The binder in this study covered a broad, mostly hydrophobic surface on a polyhydroxyalkanoic acid synthase sequence from Methylosinus, possibly a single domain of the protein. Strands supplied much of the valine and isoleucine there, while helices added leucines and several arginines.

Target sequence: MQKSIVVTVSHDLGVETARARVAAGLDQLRRDYVDKLAHSEVAWTENAADLKVGAFGHNMQARIDVLADSLRIEVWMPWILAALTGRIQSALADRAGQALRIDHRPKG

The starting design was a 65-residue minibinder with two helices, and it could not be placed reliably on the target.

Starting sequence: SDADEAAREAFREAMEIAREIIREIRRERRRDDDDDDDDDEEEREIAVQLAIVLLILSFAISIVH

Computed backbone of the complex, before any changes:
Amino acid sequence: MQKSIVVTVSHDLGVETARARVAAGLDQLRRDYVDKLAHSEVAWTENAADLKVGAFGHNMQARIDVLADSLRIEVWMPWILAALTGRIQSALADRAGQALRIDHRPKG
Amino acid sequence: SDADEAAREAFREAMEIAREIIREIRRERRRDDDDDDDDDEEEREIAVQLAIVLLILSFAISIVH
């Protein structure tokens, strides 16, 4: 069973600039690391990028929505990574120092 | 350029976190013996996926700052 988290990152670049940077960054990430260690696909639909990454029988999906003043990133994680959501959130918050919102509701 | 440098730093940070998490998973699955080849292969595969998840999230933060 996969779980997802949603991370929202603010920016003031505008949708056009942010989209261009996301596209270039995804291209660099795939070229330098992902395609050497795993396989990946990136498919753009207007201002949203859908990512699929697969390695050794495990799959991961993510979606990056480029909005005018934010990026909305949704990541669907394999079962083992879902247990580590809190650590992922803490690590990102510590390093970025930015207004992050990770939408995770494990208990009602 | 500046974008390349930011991506490399994000990758280093993601790998550091991924290595820490893998060490904890390995400790829980073994305490005395490091010769379990099957478990090591599976954990390495999962660690790659974890590093990639962290990279994607870290890079997204990076590109807007």

All structures and binding outcomes here are predictions, with no measurements behind them. A script chose the mutations, applying each set to the best design so far. Residues belong to the binder unless identified as the target's.

## Candidate 1: L50Y+V64M

L50, in the second helix, and V64, in the tail, had no assignable contacts. Applied to this binder, L50Y+V64M was predicted to be detrimental to binding. The candidate also lacked a dependable placement, so contacts could not explain the loss.

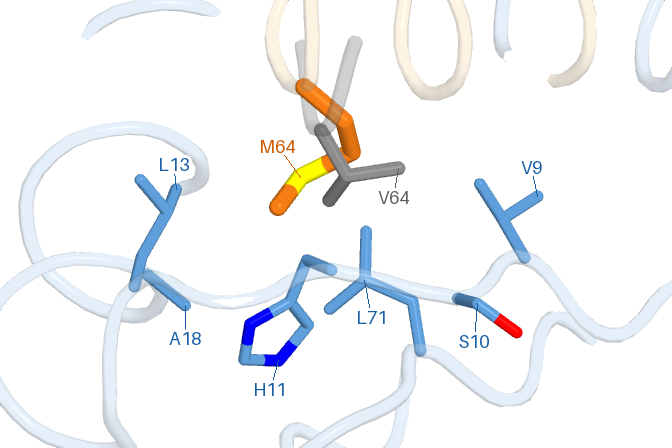
V64M near target V9, H11 and L13, with the old side chain gray, the new one orange and target residues blue. Here and below, any dashes link polar atoms that lie close in one sampled model; the text counts only contacts that most of the models share.

## Candidate 2: E45Y+A60Y

E45 and A60 sat in the second helix, their partners unknown. After E45Y+A60Y, the binder showed a loss in predicted affinity relative to the start. Its position remained uncertain, as did the cause.

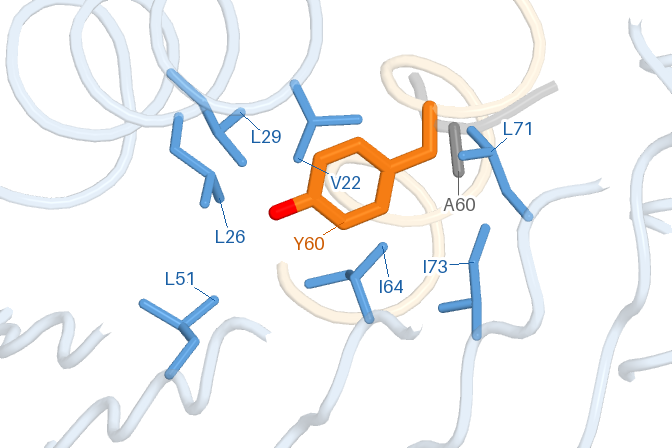
A60Y among target L26, I64 and I73.

## Candidate 3: Q49A+A60W

This pair shortened Q49 and enlarged A60, second-helix residues without established contacts. Computed affinity, with the start as reference, decreased. No clear binding mode emerged to suggest why.

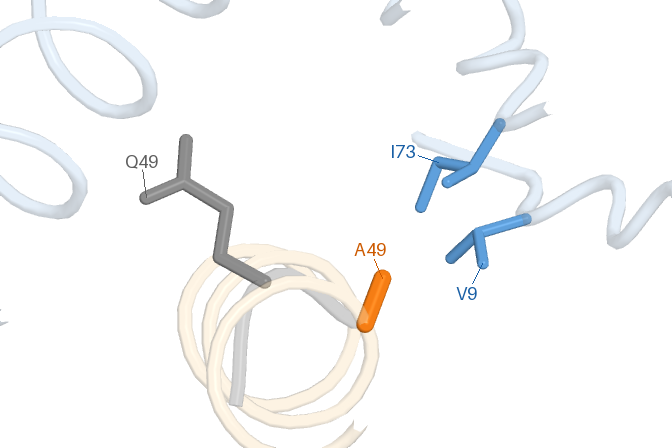
Q49A with target V9 and I73, the old binder laid onto the new pose.

## Candidate 4: I25L+A60I

Neither I25, in the first helix, nor A60 had a defined partner. In this mutant, modelled binding was roughly preserved. The two aliphatic swaps left the placement unresolved, and the start remained the best design so far.

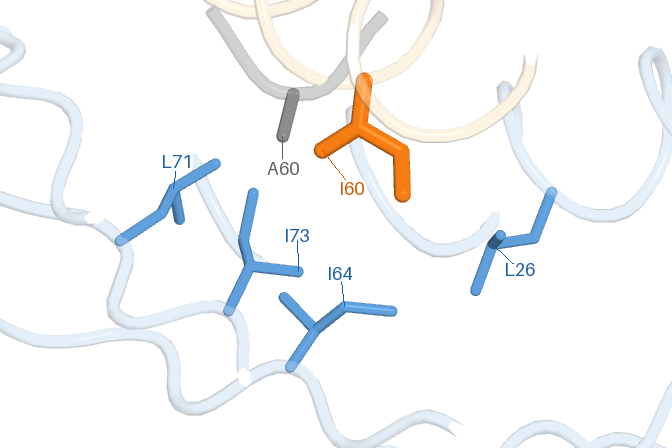
A60I beside target L26, I64, L71 and I73.

## Candidate 5: R31E+Q49L

R31E reversed a charge in the first helix, and Q49L replaced a polar side chain in the second. Neither original residue had known contacts. The prediction for the pair: strongly affinity-enhancing.

The binder now took a defined position, with L49 against target H58 and L81, while E31 made no lasting contact. Leucine probably suited this pocket because burying it, unlike glutamine, leaves no hydrogen-bonding groups unsatisfied. R31E was never tested separately, however, and may have helped indirectly. Both mutations were carried forward.

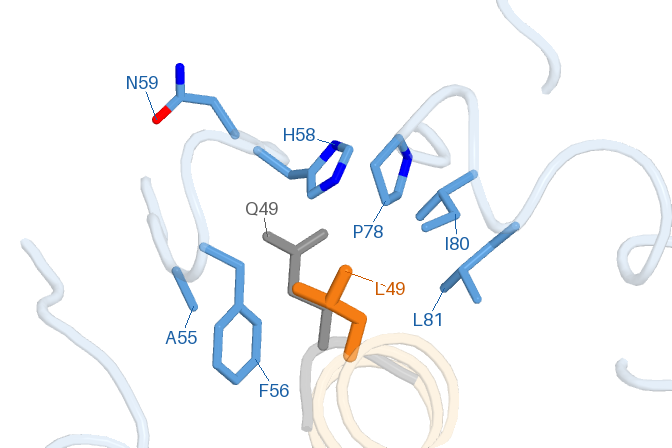
Q49L among target F56, H58 and L81.

## Candidate 6: I52Y+I61Y

In the second helix, I52 rested on target L37 and V53, and I61 on target A96. Applied to the new best design so far, I52Y+I61Y was predicted to be severely detrimental to binding. The binder lost its defined position, perhaps because one or both rings were too bulky for the space isoleucine had filled.

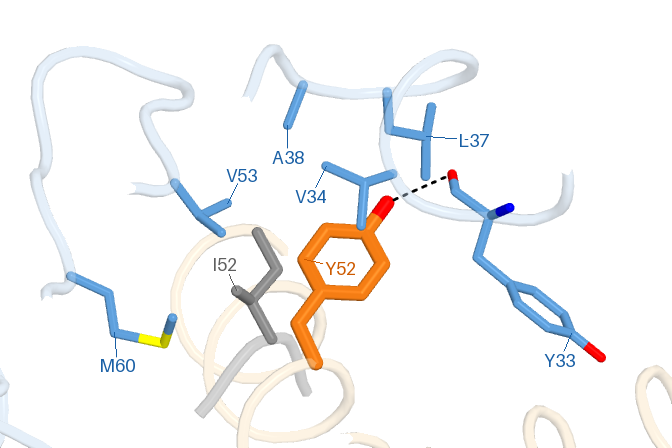
I52Y near target Y33, L37 and V53.

## Candidate 7: V48G+F59Y

Along the same helix, V48 touched target L37 and F56, while F59 met target V22, G25, L26 and L29. After V48G+F59Y, the binder showed a large loss in predicted affinity.

G48 only grazed target F56, and Y59 kept just target G25 and L29, although new contacts appeared elsewhere. Glycine removes packing and tends to destabilize helices, and a tyrosine hydroxyl is costly to bury. Either could have contributed.

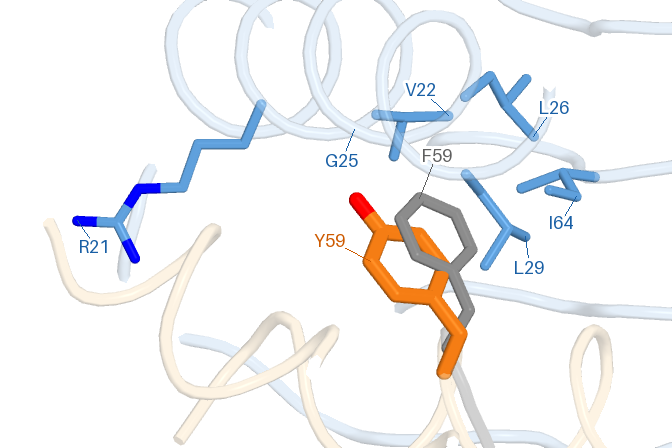
F59Y beside target V22, G25, L26 and L29.

## Candidate 8: I21L+L50I

I21, in the first helix, lay against target R87 and I88, and L50 also reached target I88. Following these swaps, computed affinity decreased sharply.

L21 kept the same partners, but I50 moved to target L81 and L84. Farther away, I63 lost target V22 and V64 lost target L13. Altered branching, even at constant size, may have disturbed how the second helix was seated.

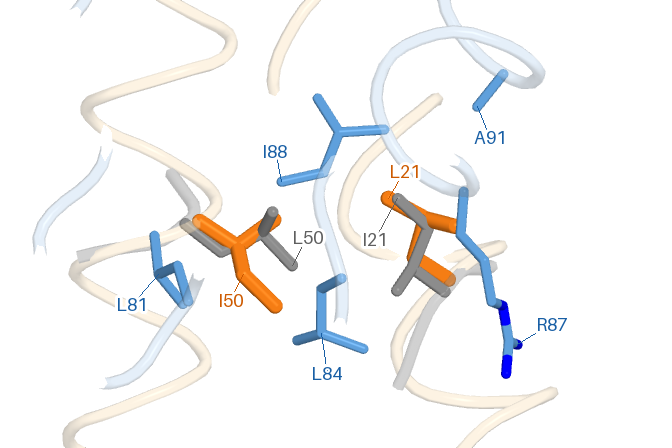
I21L+L50I with target L81, L84, R87 and I88.

## Candidate 9: D2G+E20S

In the first helix, D2 brushed target R21 and E20 formed a salt bridge with target R95. The mutant's predicted binding was essentially preserved. Neither replacement held a steady contact, suggesting that this bridge was dispensable, as exposed ones often are. The mutations were not kept.

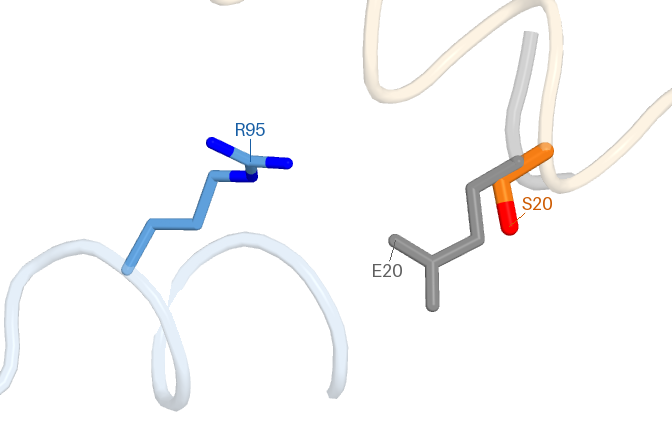
E20S opposite target R95.

## Candidate 10: A3I+H65Q

At opposite ends of the chain, A3 contacted target A24 and H65 skimmed target R21. The prediction for this pair: affinity-enhancing.

I3 reached both R21 and A24 on the target, while Q65 made only glancing contact with target V9 and R21. L55 also gained target Y33, and I61 lost target A96. The larger isoleucine plausibly covered more of the target helix, though neither mutation was isolated. Both were carried forward.

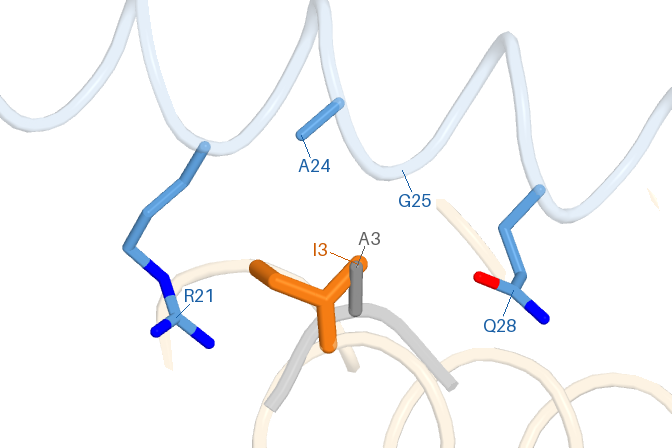
A3I beside target R21, A24 and Q28.

## Candidate 11: D4R+I63L

D4, early in the first helix, hydrogen-bonded to target Q28 but sat near the like-charged target D32. I63, ending the second helix, leaned on target R21 and V22. Together, the mutations were predicted to be detrimental to binding.

R4 still touched target Q28, without the hydrogen bond. L63 kept target V22 and a backbone hydrogen bond to target R21, but lost its packing against that arginine. These losses may have outweighed any relief from charge repulsion.

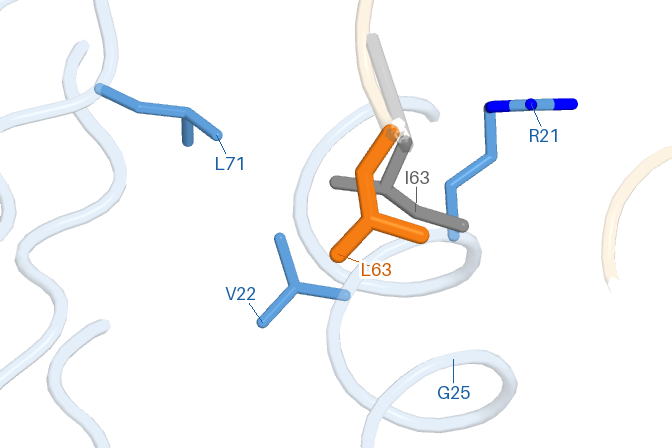
I63L near target R21 and V22.

## Candidate 12: A60L+I61R

These second-helix neighbours touched target I73 and L100, respectively. After A60L+I61R, the binder showed a steep loss in modelled affinity.

L60 contacted target V22, L26, I64 and I73, and R61 met target V9 and A96. Meanwhile, the binder's first residues lost interactions with target R21 and Q28. Leucine may have acted as a wedge, adding local contacts at the expense of the overall fit.

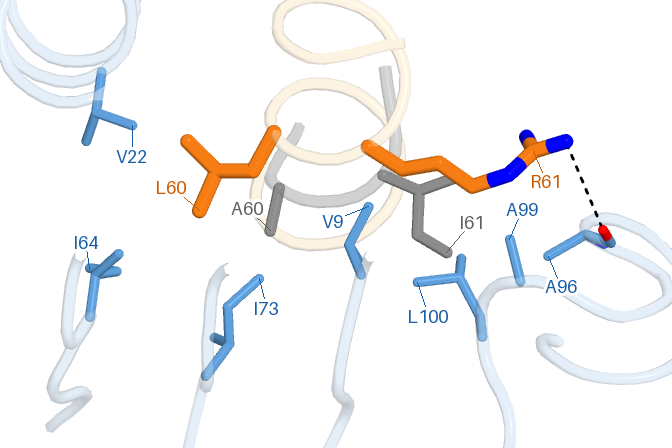
A60L+I61R among target V9, V22, I64, I73 and A96.

## Candidate 13: E45Q+I61R

E45 lay against target F56, and I61 against target L100. Following these mutations, computed affinity was about maintained, and they were not adopted.

Q45 retained target F56, R61 again reached target V9 and A96, and D4 again lost its hydrogen bond to target Q28. That bond therefore seemed inessential. Arginine looked tolerable at position 61, pointing to A60L as the likelier problem in the previous candidate.

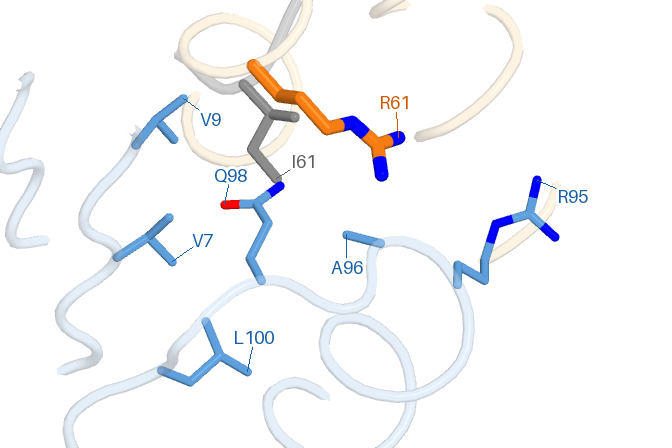
I61R near target V9, A96 and L100.

## Candidate 14: I17Q+L49Y

I17, in the first helix, touched target R95, and L49 nestled among target F56, H58 and L81. In this mutant, predicted binding was greatly diminished. The binder could no longer be placed reliably. Tyrosine may have overfilled the pocket, though making position 17 polar could also have mattered.

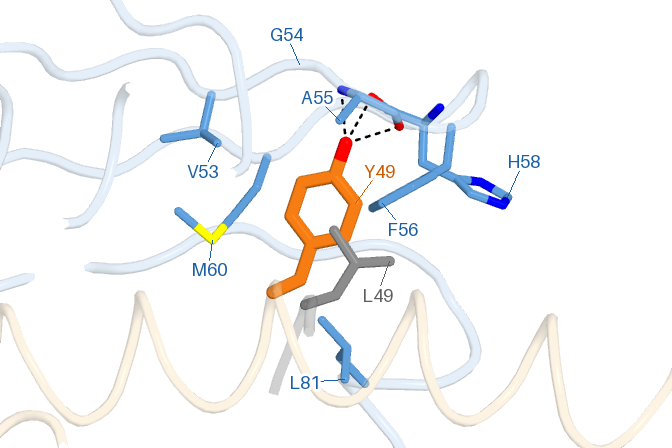
L49Y among target F56, H58, M60 and L81.

## Candidate 15: E24M+L55V

E24, in the first helix, formed a salt bridge with target R87, while L55, in the second, contacted target L29 and Y33. The prediction for the pair: strongly affinity-reducing.

M24 touched target R87 without pairing with its charge, and V55 retained only target L29. The binder shifted, giving up contacts with target R21 and L37. The missing bridge or valine's poorer fit in a helix could have been responsible.

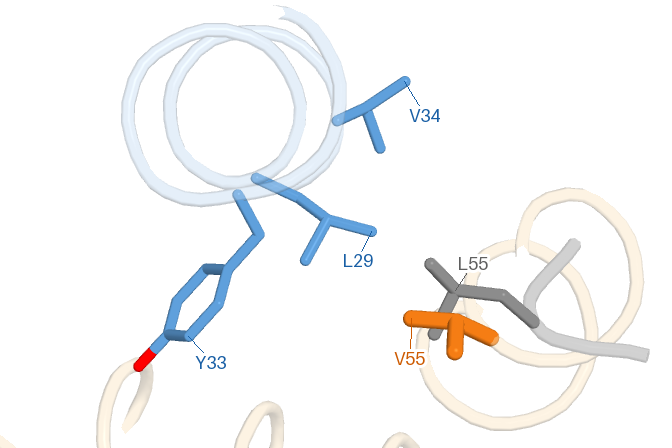
L55V beside target L29, Y33 and V34.

## Candidate 16: L55S+F59L

L55 touched target L29 and Y33, and a turn away F59 met target G25, L26, L29 and I64. Applied together, the mutations were predicted to be roughly neutral for binding and were not kept.

S55 lost target Y33 and L59 lost target I64, but new packing by A7 and F11 may have compensated. Losing the target Y33 contact was thus unlikely to explain the previous result by itself.

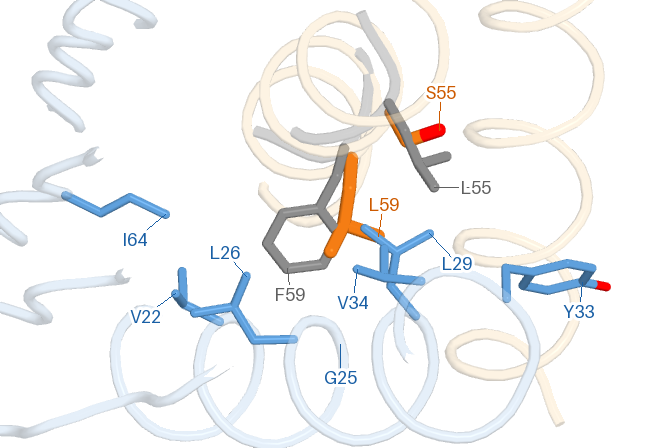
L55S+F59L with target L26, L29, Y33 and I64.

## The final design

The best design overall was candidate 10, which carried A3I+R31E+Q49L+H65Q. It had a confidently modelled interface and was predicted to bind far better than the start.

Final sequence: SDIDEAAREAFREAMEIAREIIREIRRERREDDDDDDDDDEEEREIAVLLAIVLLILSFAISIVQ

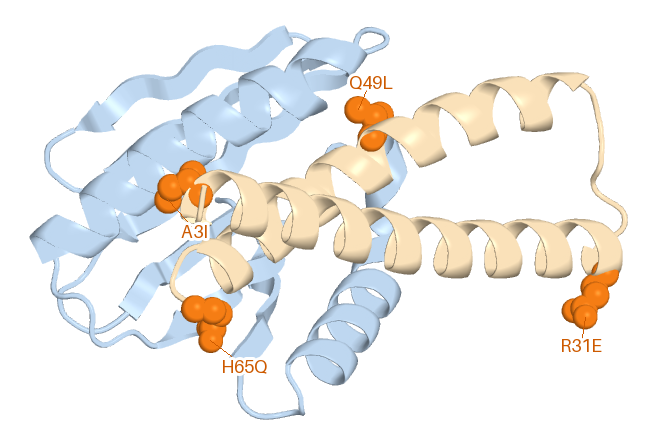
The final complex, with the target pale blue, the binder pale orange and side chains that differ from the start as orange spheres.

The predictions favored a hydrophobic second helix fitted closely to the target. That meant leucine at 49 against target F56, H58 and L81, aliphatic side chains at 48, 50, 52 and 63, phenylalanine or possibly leucine at 59, and a small alanine at 60. V53, I56, L57 and V64 extended this face over the target's strands. On the first helix, the favored design placed isoleucines at 3, 17 and 21 and acidic residues opposite target R21, R87 and R95, with E24 apparently more important than E20.

Because mutations came in pairs, preferences at single positions remain inferences. Positions 2, 20, 45 and 61 tolerated some change, and 55 accepted serine alongside F59L. The predictions argued against combinations that put tyrosine into snug nonpolar sites, glycine at 48 or leucine at 60, altered the branching of well-seated side chains, or removed the charge at 24.